The target is a TetR family transcriptional regulator from Actinomyces.

Target sequence: MERDEIIESIVSEYDLEAGFIGQLRMRRFDRAGARRISDAIRRISPEGDVFDIRMARHLYAIPILAYWQRERLPSGEQCDLDEFVDRLFEVCVHALGAP

Starting antibody Fv, numbered sequentially along each chain: VH: EVKLHQSGAELVNPGASVKISCKAPGYTSKDHWMEWVKQRPGHGLEWIGEIHTGDSYTNYNEKFKDKATFTADTSSNTAYMQLSSLTSDDSAVYYCAKDNLKYWGQGTTVTVSS VL: DIELTQSPSSMYASLGERVTITCKASQDVSDYLNWFQQKPGKSPKTLIYHANNLLDGVPSRFSGSGSGQDYSLIISSLEFEDMGIYYCLQSKYSPVTFGGGTKLELK

Predicted complex (target, then binder):
């Protein structure tokens, strides 16, 4: 299913070596990973009032986990992280609607 | 094969602005990233930034934040870059590129007269 | 910014010769590396994307190899039409950056 493929793509981003979250813990802002995450989230299409709880957990966890790493990044990449978090909000609004 | 079509060459005065267009083929997704690149002799190639044509979200290279402004028209599958406050340093060939810099436009030459 | 160092900066090679051009990144770019060719007065033409994927329509004599920080573009048997300047670019880290180019000329 496309939803399962999106979730698997996002789960891979927690990998300590290859994933976007893992790269943040190594003090590197992975532009390619940031794009993979935001593009994946933009593809989400909820079915009526039903939403997959696994996806919901990732949607709130990713920005929190990313933001916790902000102060450890080089100053130039702190701005990149801020842009990523802003992008995440926009793609979530696109996929799910405004709160 | 994706063919990106850019607007034609521009000869402009210092201090003016110019707007370059880049149209992707109608059969391509209207929900994609378009990237912009500057090339001049002696300075190599420089990435200016990118815009998502589906929602107009932008990322700029810090070097170009005060020089370039991106816009997009999703219905026509066209991205735009405006360069402001032109100087001789802005004279260059400008390219658009798509799909993580896989497909390139033909280039738009901007010449700022002195 | 990630620096990409291409070697050599220029070279002469004979028709039919195997040509290797290298690109060294200042950090691991995880195969987010493209190779493109540019002929005088022409736009860039991508040859290889994501380190080793040949773009459709590009002759099979072109190939890419490498990983991490060290990448190579290989032309197995040089043809007259292969003259031009070859560049690498990395897209893993912002800003996207480019190598200085390798000018390939016939001997």
């Amino acid at each position: 299913m496309e939803r399962d493929e999106i979730i698997e793509s996002i789960v891979s981003e927690y990998d300590l070596e290859a994933g976007f979250i893992g790269q943040l813990r190594m003090r590197r802002f992975d532009r390619a990973g940031a794009r993979r995450i935001s593009d994946a989230i933009r593809r989400i299409s909820p079915e009526g009032d039903v939403f997959d709880i696994r996806m919901a957990r990732h949607l709130y966890a990713i920005p929190i986990l990313a933001y916790w790493q902000r102060e450890r990044l080089p100053s130039g990449e702190q701005c990149d992280l801020d842009e990523f978090v802003d992008r995440l909000f926009e793609v979530c609004v696109h996929a799910l609607g405004a709160p | 094969e994706v063919k990106l079509h850019q607007s034609g060459a521009e000869l402009v005065n210092p201090g003016a602005s110019v707007k370059i267009s880049c149209k992707a083929p109608g059969y391509t997704s209207k929900d994609h990233w378009m990237e912009w690149v500057k090339q001049r002799p002696g300075h190599g190639l420089e990435w200016i930034g990118e815009i998502h044509t589906g929602d107009s979200y932008t990322n700029y290279n810090e070097k170009f934040k005060d020089k370039a402004t991106f816009t997009a028209d999703t219905s026509s599958n066209t991205a735009y870059m405006q360069l402001s406050s032109l100087t001789s340093d802005d004279s260059a060939v400008y390219y658009c590129a798509k799909d993580n810099l896989k497909y390139w436009g033909q280039g738009t030459t901007v010449t700022v007269s002195s | 910014d990630i620096e990409l160092t291409q070697s050599p900066s220029s070279m002469y090679a004979s028709l039919g010769e195997r040509v290797t051009i290298t690109c060294k990144a200042s950090q691991d770019v995880s195969d987010y590396l493209n190779w493109f060719q540019q002929k005088p007065g022409k736009s860039p033409k991508t040859l290889i994307y994501h380190a080793n994927n040949l773009l459709d329509g590009v002759p099979s004599r072109f190939s890419g190899s490498g990983s991490g920080q060290d990448y190579s573009l290989i032309i197995s048997s040089l043809e007259f039409e292969d003259m031009g300047i070859y560049y690498c670019l990395q897209s893993k880290y912002s800003p996207v950056t480019f190598g200085g180019g390798t000018k390939l000329e016939l001997k």

All structures and binding outcomes described here were computed, not measured.

The first variant was light N52->D + light S91->H + light K92->R. Predicted verdict: a large loss. Light K92 had formed a salt bridge with target D30 and backbone hydrogen bonds with target R31 and A32. The backbone of light S91 had also bonded to R31, while light N52 had no stable contact. The variant could not be placed reliably on the target, and no single swap could be blamed.

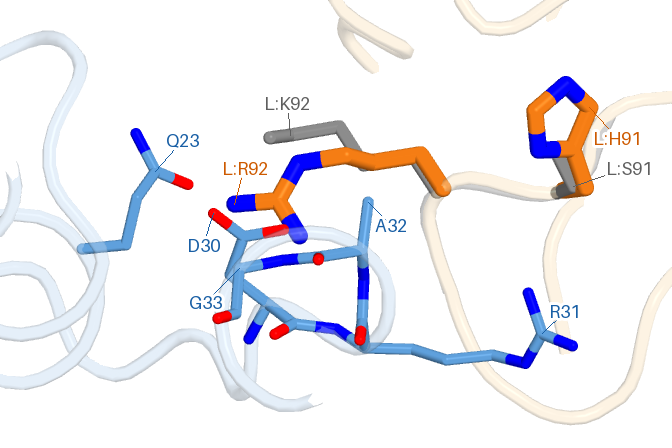
Light K92->R + light S91->H near target D30, R31 and A32, with old side chains gray, new ones orange and target residues blue. Dashes in these pictures mark polar contacts in a single prediction; the description keeps to bonds found in a majority of the models.

The heavy D31->N + heavy G54->R + light S91->A variant was predicted to bind much worse. Its placement was uncertain. Heavy D31 had paired with target R42, which heavy G54 grazed, so removing an acid and adding a base beside that arginine may have been unfavorable. Alanine could in principle have kept the backbone bond of light S91.

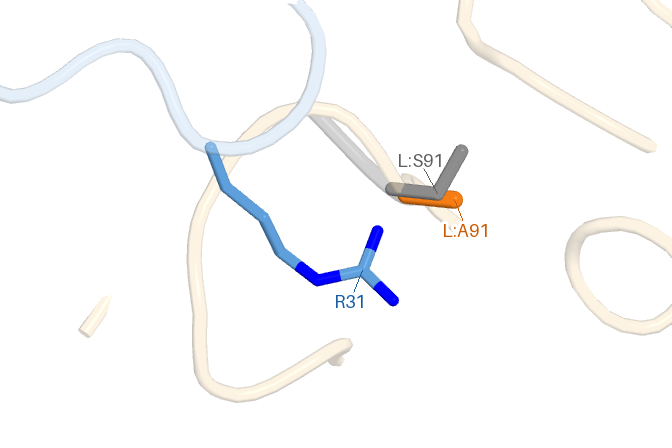
Light S91->A beside target R31.

With heavy E35->P + heavy N59->S + light Q27->R, affinity was expected to fall sharply. No dependable complex emerged. Heavy E35 had formed salt bridges with target R31 and R35, which proline cannot do. Light Q27 had hydrogen-bonded to target R28, where arginine would face a like charge, while heavy N59 had only brushed target E83.

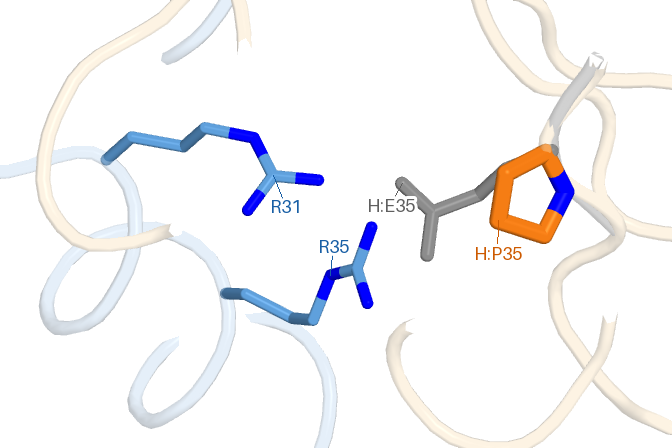
Heavy E35->P with target R31 and R35.

Predicted binding after heavy D31->M + light S91->D + light Y93->P was far worse than the baseline's. The binding geometry was unresolved. Light Y93 had lain against target R28, F29 and D30 and hydrogen-bonded to target Q23. Losing that ring and the acid at heavy 31 plausibly outweighed any benefit from an aspartate near target R31.

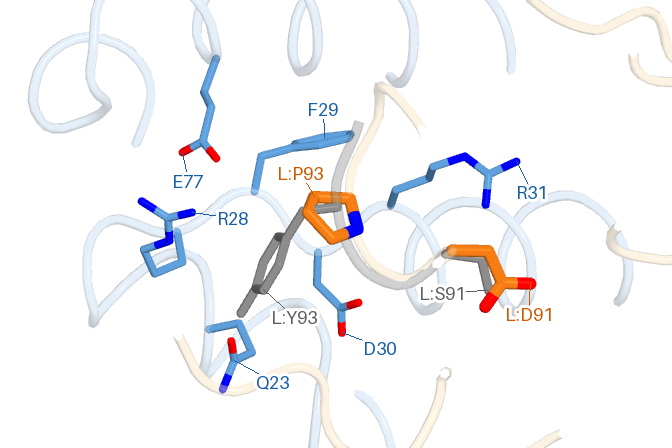
Light Y93->P + light S91->D near target Q23 and R28 to R31.

Following heavy G54->D + light D31->N + light K92->R, the modelled complex showed improved binding. Heavy D54 added a salt bridge to target R42. Light R92 kept the lysine's salt bridge and backbone bonds, packed against target Q23 and D30, and reached the backbone of target E17 and A18. Arginine's broad array of hydrogen-bond donors seemed to suit this loop, despite the like charge of target R36 nearby.

Light 31 had no lasting contact in either form. Elsewhere, heavy D31 gained a salt bridge to target R35, and heavy Y57 lost its packing against target E90. The three swaps shared the credit and became the baseline.

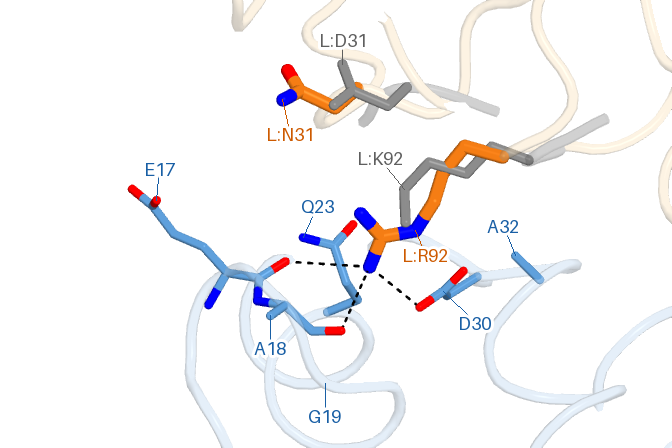
Light K92->R + light D31->N with target E17, A18, Q23 and D30.

Heavy D55->S + heavy Y57->F + light Q27->L versus the baseline: weaker in the prediction. Heavy S55 offered one hydrogen bond to target R87 in place of salt bridges to target R42 and R87. Heavy F57 still packed but lacked the hydroxyl for bonding to the backbone of target E83, and light L27 rested against target R28 without a hydrogen bond.

Heavy W33 also lost its bond to target D39, and heavy E35 its bridge to target R35. New contacts to target R87 and R31 apparently did not compensate.

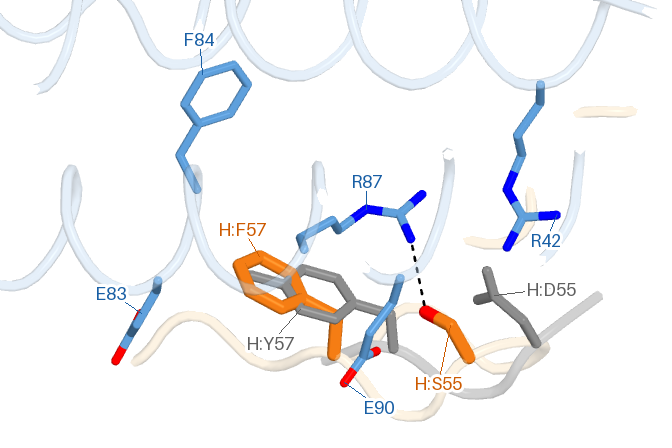
Heavy Y57->F + heavy D55->S with target R42, E83 and R87.

Next came heavy D55->E + light Y32->F + light Y93->L. Computed verdict: a large loss. The variant found no convincing fit. Light Y32 had packed against target A32 and hydrogen-bonded to target R36. Both tyrosine swaps removed hydroxyls, and the longer heavy E55 may have fitted poorly between target R42 and R87 despite retaining its charge.

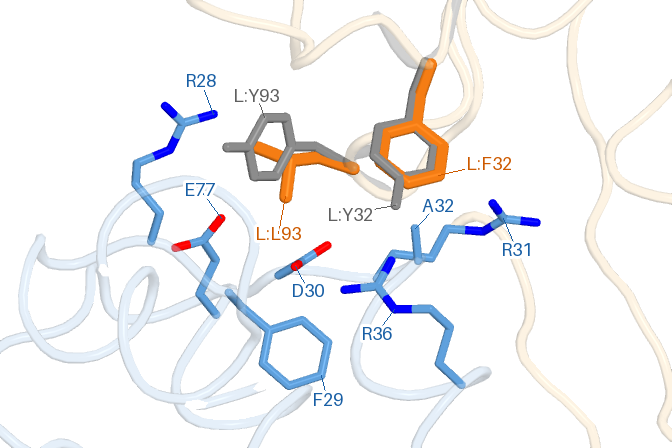
Light Y93->L + light Y32->F near target R28 to A32 and R36.

The heavy E35->W + light Y32->W + light Y93->D variant was modelled as binding far worse. Its contacts could not be trusted. Tryptophan replaced the acid serving target R31 and R35 and added bulk beside target A32, while light D93 put a negative charge where a ring had rested on target D30. Any of these could have been costly.

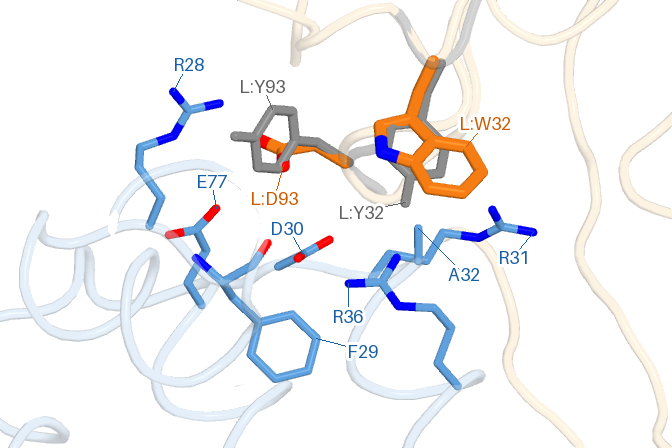
Light Y93->D + light Y32->W near target D30, A32 and R36.

With heavy H32->P, affinity was expected to increase. The histidine had made no persistent contact, and proline only skimmed target D39. New hydrogen bonds appeared elsewhere: heavy N100 to target R35, and both light Y93 and the light D28 backbone to target R28. Proline may have acted indirectly by restraining the first heavy-chain binding loop. The swap was carried forward.

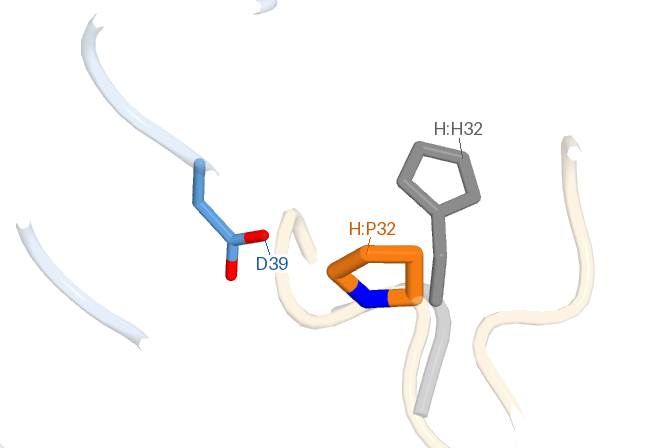
Heavy H32->P beside target D39.

Computed binding after heavy D54->G was worse than the baseline's. By then the aspartate only grazed target R42, as did the glycine, so the contacts did not explain the loss. Longer-range attraction to the arginine may have mattered. This reversion showed that heavy D54 helped the prediction in its own right, and it stayed.

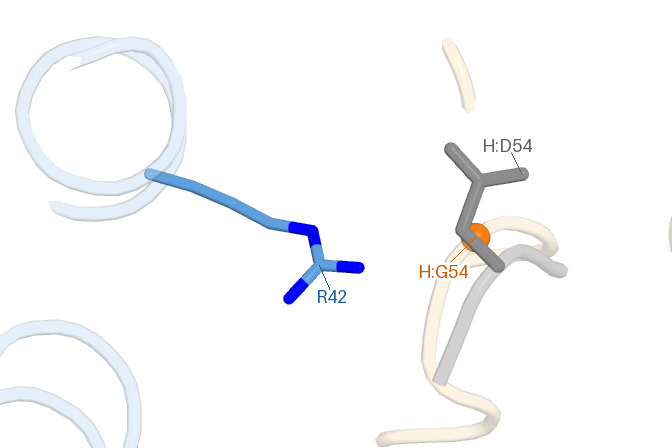
Heavy D54->G beside target R42.

Following light V96->E, the complex showed severely impaired predicted binding. Valine had made only marginal contact with target R31, yet this lone swap left the antibody without a reliable placement. Heavy E35 and E50 already paired with that arginine, so another acid may have crowded them or been partly buried without a partner.

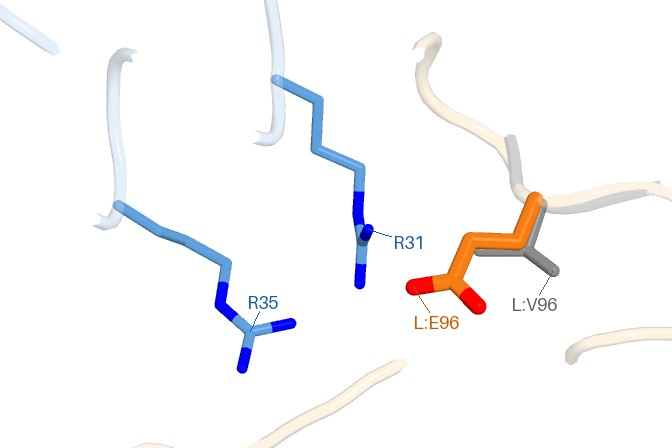
Light V96->E near target R31 and R35.

Light Q27->L + light D28->E + light Y32->L versus the baseline: predicted to be weaker. Light L27 kept its packing against target R28, but hydrogen bonds to that arginine from light 27, 28 and 93 all disappeared. Light L32 scarcely reached target A32 and R36. This edge of the site appeared to need polar partners as well as packing.

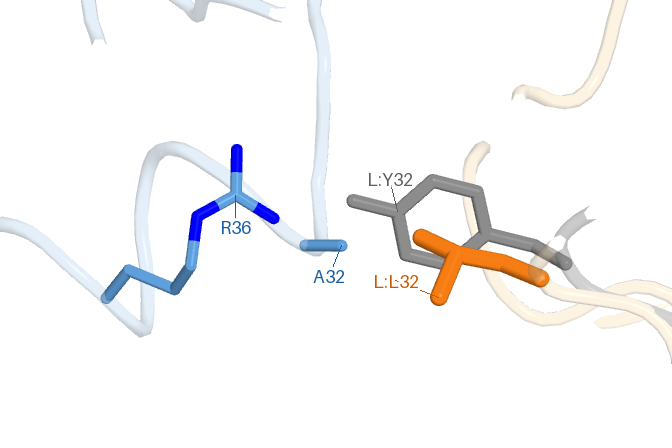
Light Y32->L with target A32 and R36.

The next variant was heavy N100->D + heavy K102->Q + light S91->H. Predicted verdict: a gain. Heavy D100 turned a hydrogen bond with target R35 into a salt bridge, the likeliest explanation, though it was not tested alone. Heavy 102 had no regular contact before or after, and light H91 kept the backbone bond to target R31. All three joined the baseline.

Two swaps from the first variant had now appeared in improved designs, suggesting that its loss came from light N52->D or from that particular combination.

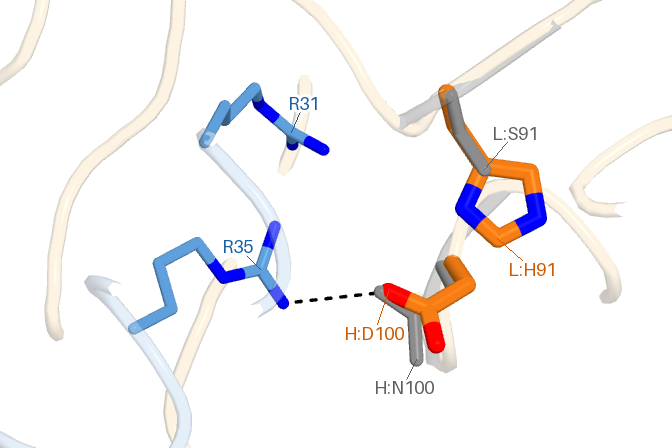
Light S91->H + heavy N100->D with target R31 and R35.

The heavy D31->R + heavy D55->E + light V96->D variant was predicted to bind much worse. It adopted no well-defined position. Arginine at heavy 31 might have relieved repulsion from target D39, but it gave up the salt bridge to target R35. The other swaps again lengthened the acid at heavy 55 and put a charge at light 96.

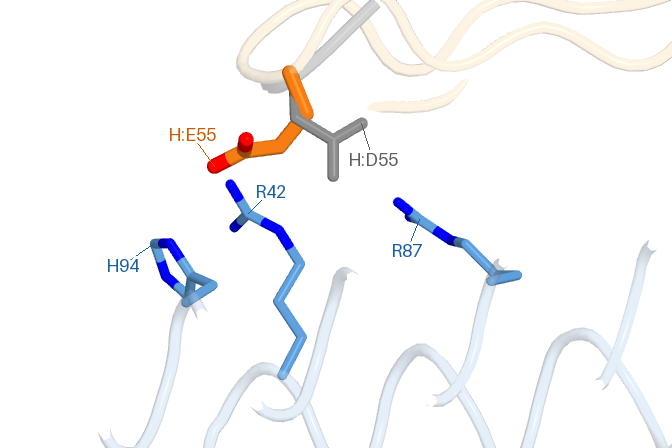
Heavy D55->E with target R42 and R87.

With heavy Y57->E + light Y32->N + light R92->G, affinity was expected to drop steeply. No credible arrangement was found. The swaps removed the rings lying against target R87 and A32, along with the side chain linking target E17, A18 and D30. Too little of the anchoring surface may have remained.

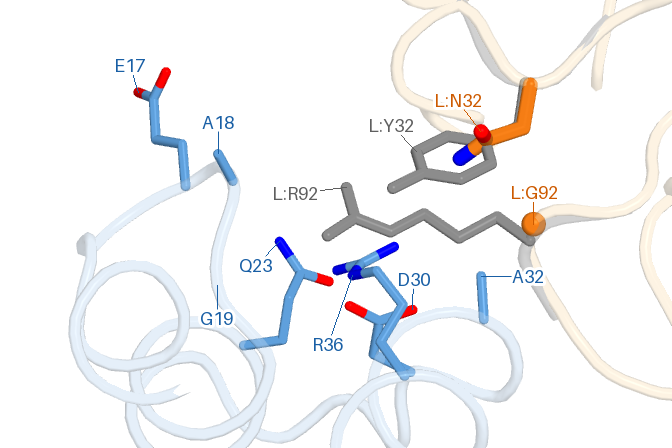
Light R92->G + light Y32->N near target E17, A18, D30, A32 and R36.

Modelled binding after heavy Y57->L was far worse than the baseline's. Leucine still packed against target R87 but lost the hydrogen bond to the backbone of target E83. Neighboring heavy D55 also lost its salt bridge to R87 and its packing against target R42. The tyrosine therefore seemed both to anchor this region and to support the adjacent charge pairing.

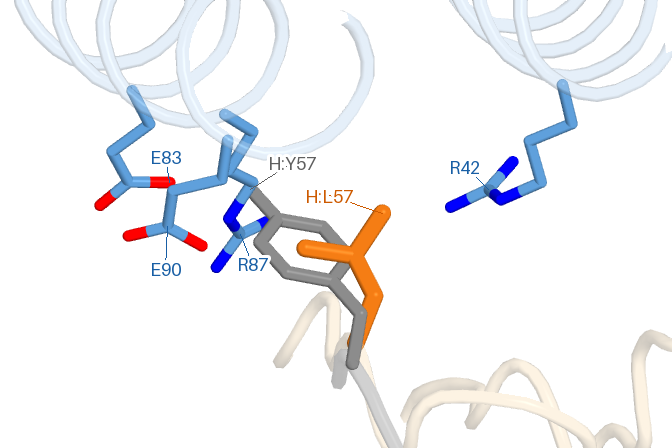
Heavy Y57->L with target R42, E83 and R87.

The best design carried heavy H32->P + heavy G54->D + heavy N100->D + heavy K102->Q + light D31->N + light S91->H + light K92->R. It had a confidently modelled interface and was predicted to bind far better than the start.

Final sequence: VH: EVKLHQSGAELVNPGASVKISCKAPGYTSKDPWMEWVKQRPGHGLEWIGEIHTDDSYTNYNEKFKDKATFTADTSSNTAYMQLSSLTSDDSAVYYCAKDDLQYWGQGTTVTVSS VL: DIELTQSPSSMYASLGERVTITCKASQDVSNYLNWFQQKPGKSPKTLIYHANNLLDGVPSRFSGSGSGQDYSLIISSLEFEDMGIYYCLQHRYSPVTFGGGTKLELK

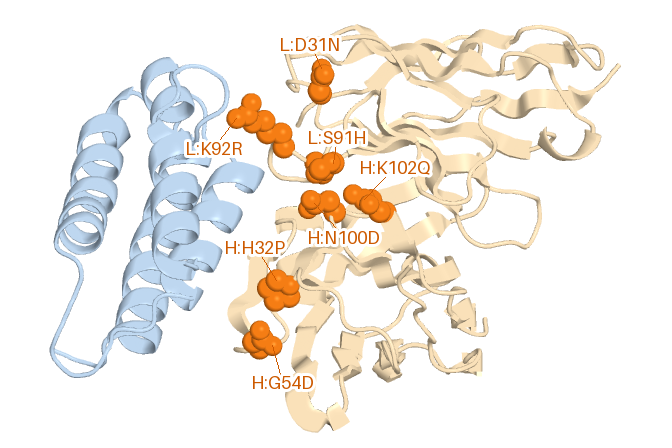
The final complex, with the target pale blue, the binder pale orange and side chains differing from the start as orange spheres.

Overall, the predictions favored well-placed acids against the target's helical arginines. Heavy E35 and E50 served target R31 and R35, heavy D31 and D100 added to R35, and heavy D55 spanned target R42 and R87, supported by heavy D54. Heavy W33 and H52 supplied packing there, although neither was varied. Tyrosines that could both pack and hydrogen-bond were favored at heavy 57, light 32 and light 93. The best design also had glutamine at light 27 for target R28, arginine at light 92 for target D30 and the nearby loop backbone, and proline at heavy 32.

The clearest things to avoid, each shown by a single swap, were leucine at heavy 57, glycine at heavy 54 and glutamate at light 96. Evidence from combined swaps also argued against removing the acids at heavy 31 and 35, changing heavy D55, or replacing the light-chain tyrosines at 32 and 93. Negative charge was favored where it could reach an arginine without displacing a ring or crowding an existing pair.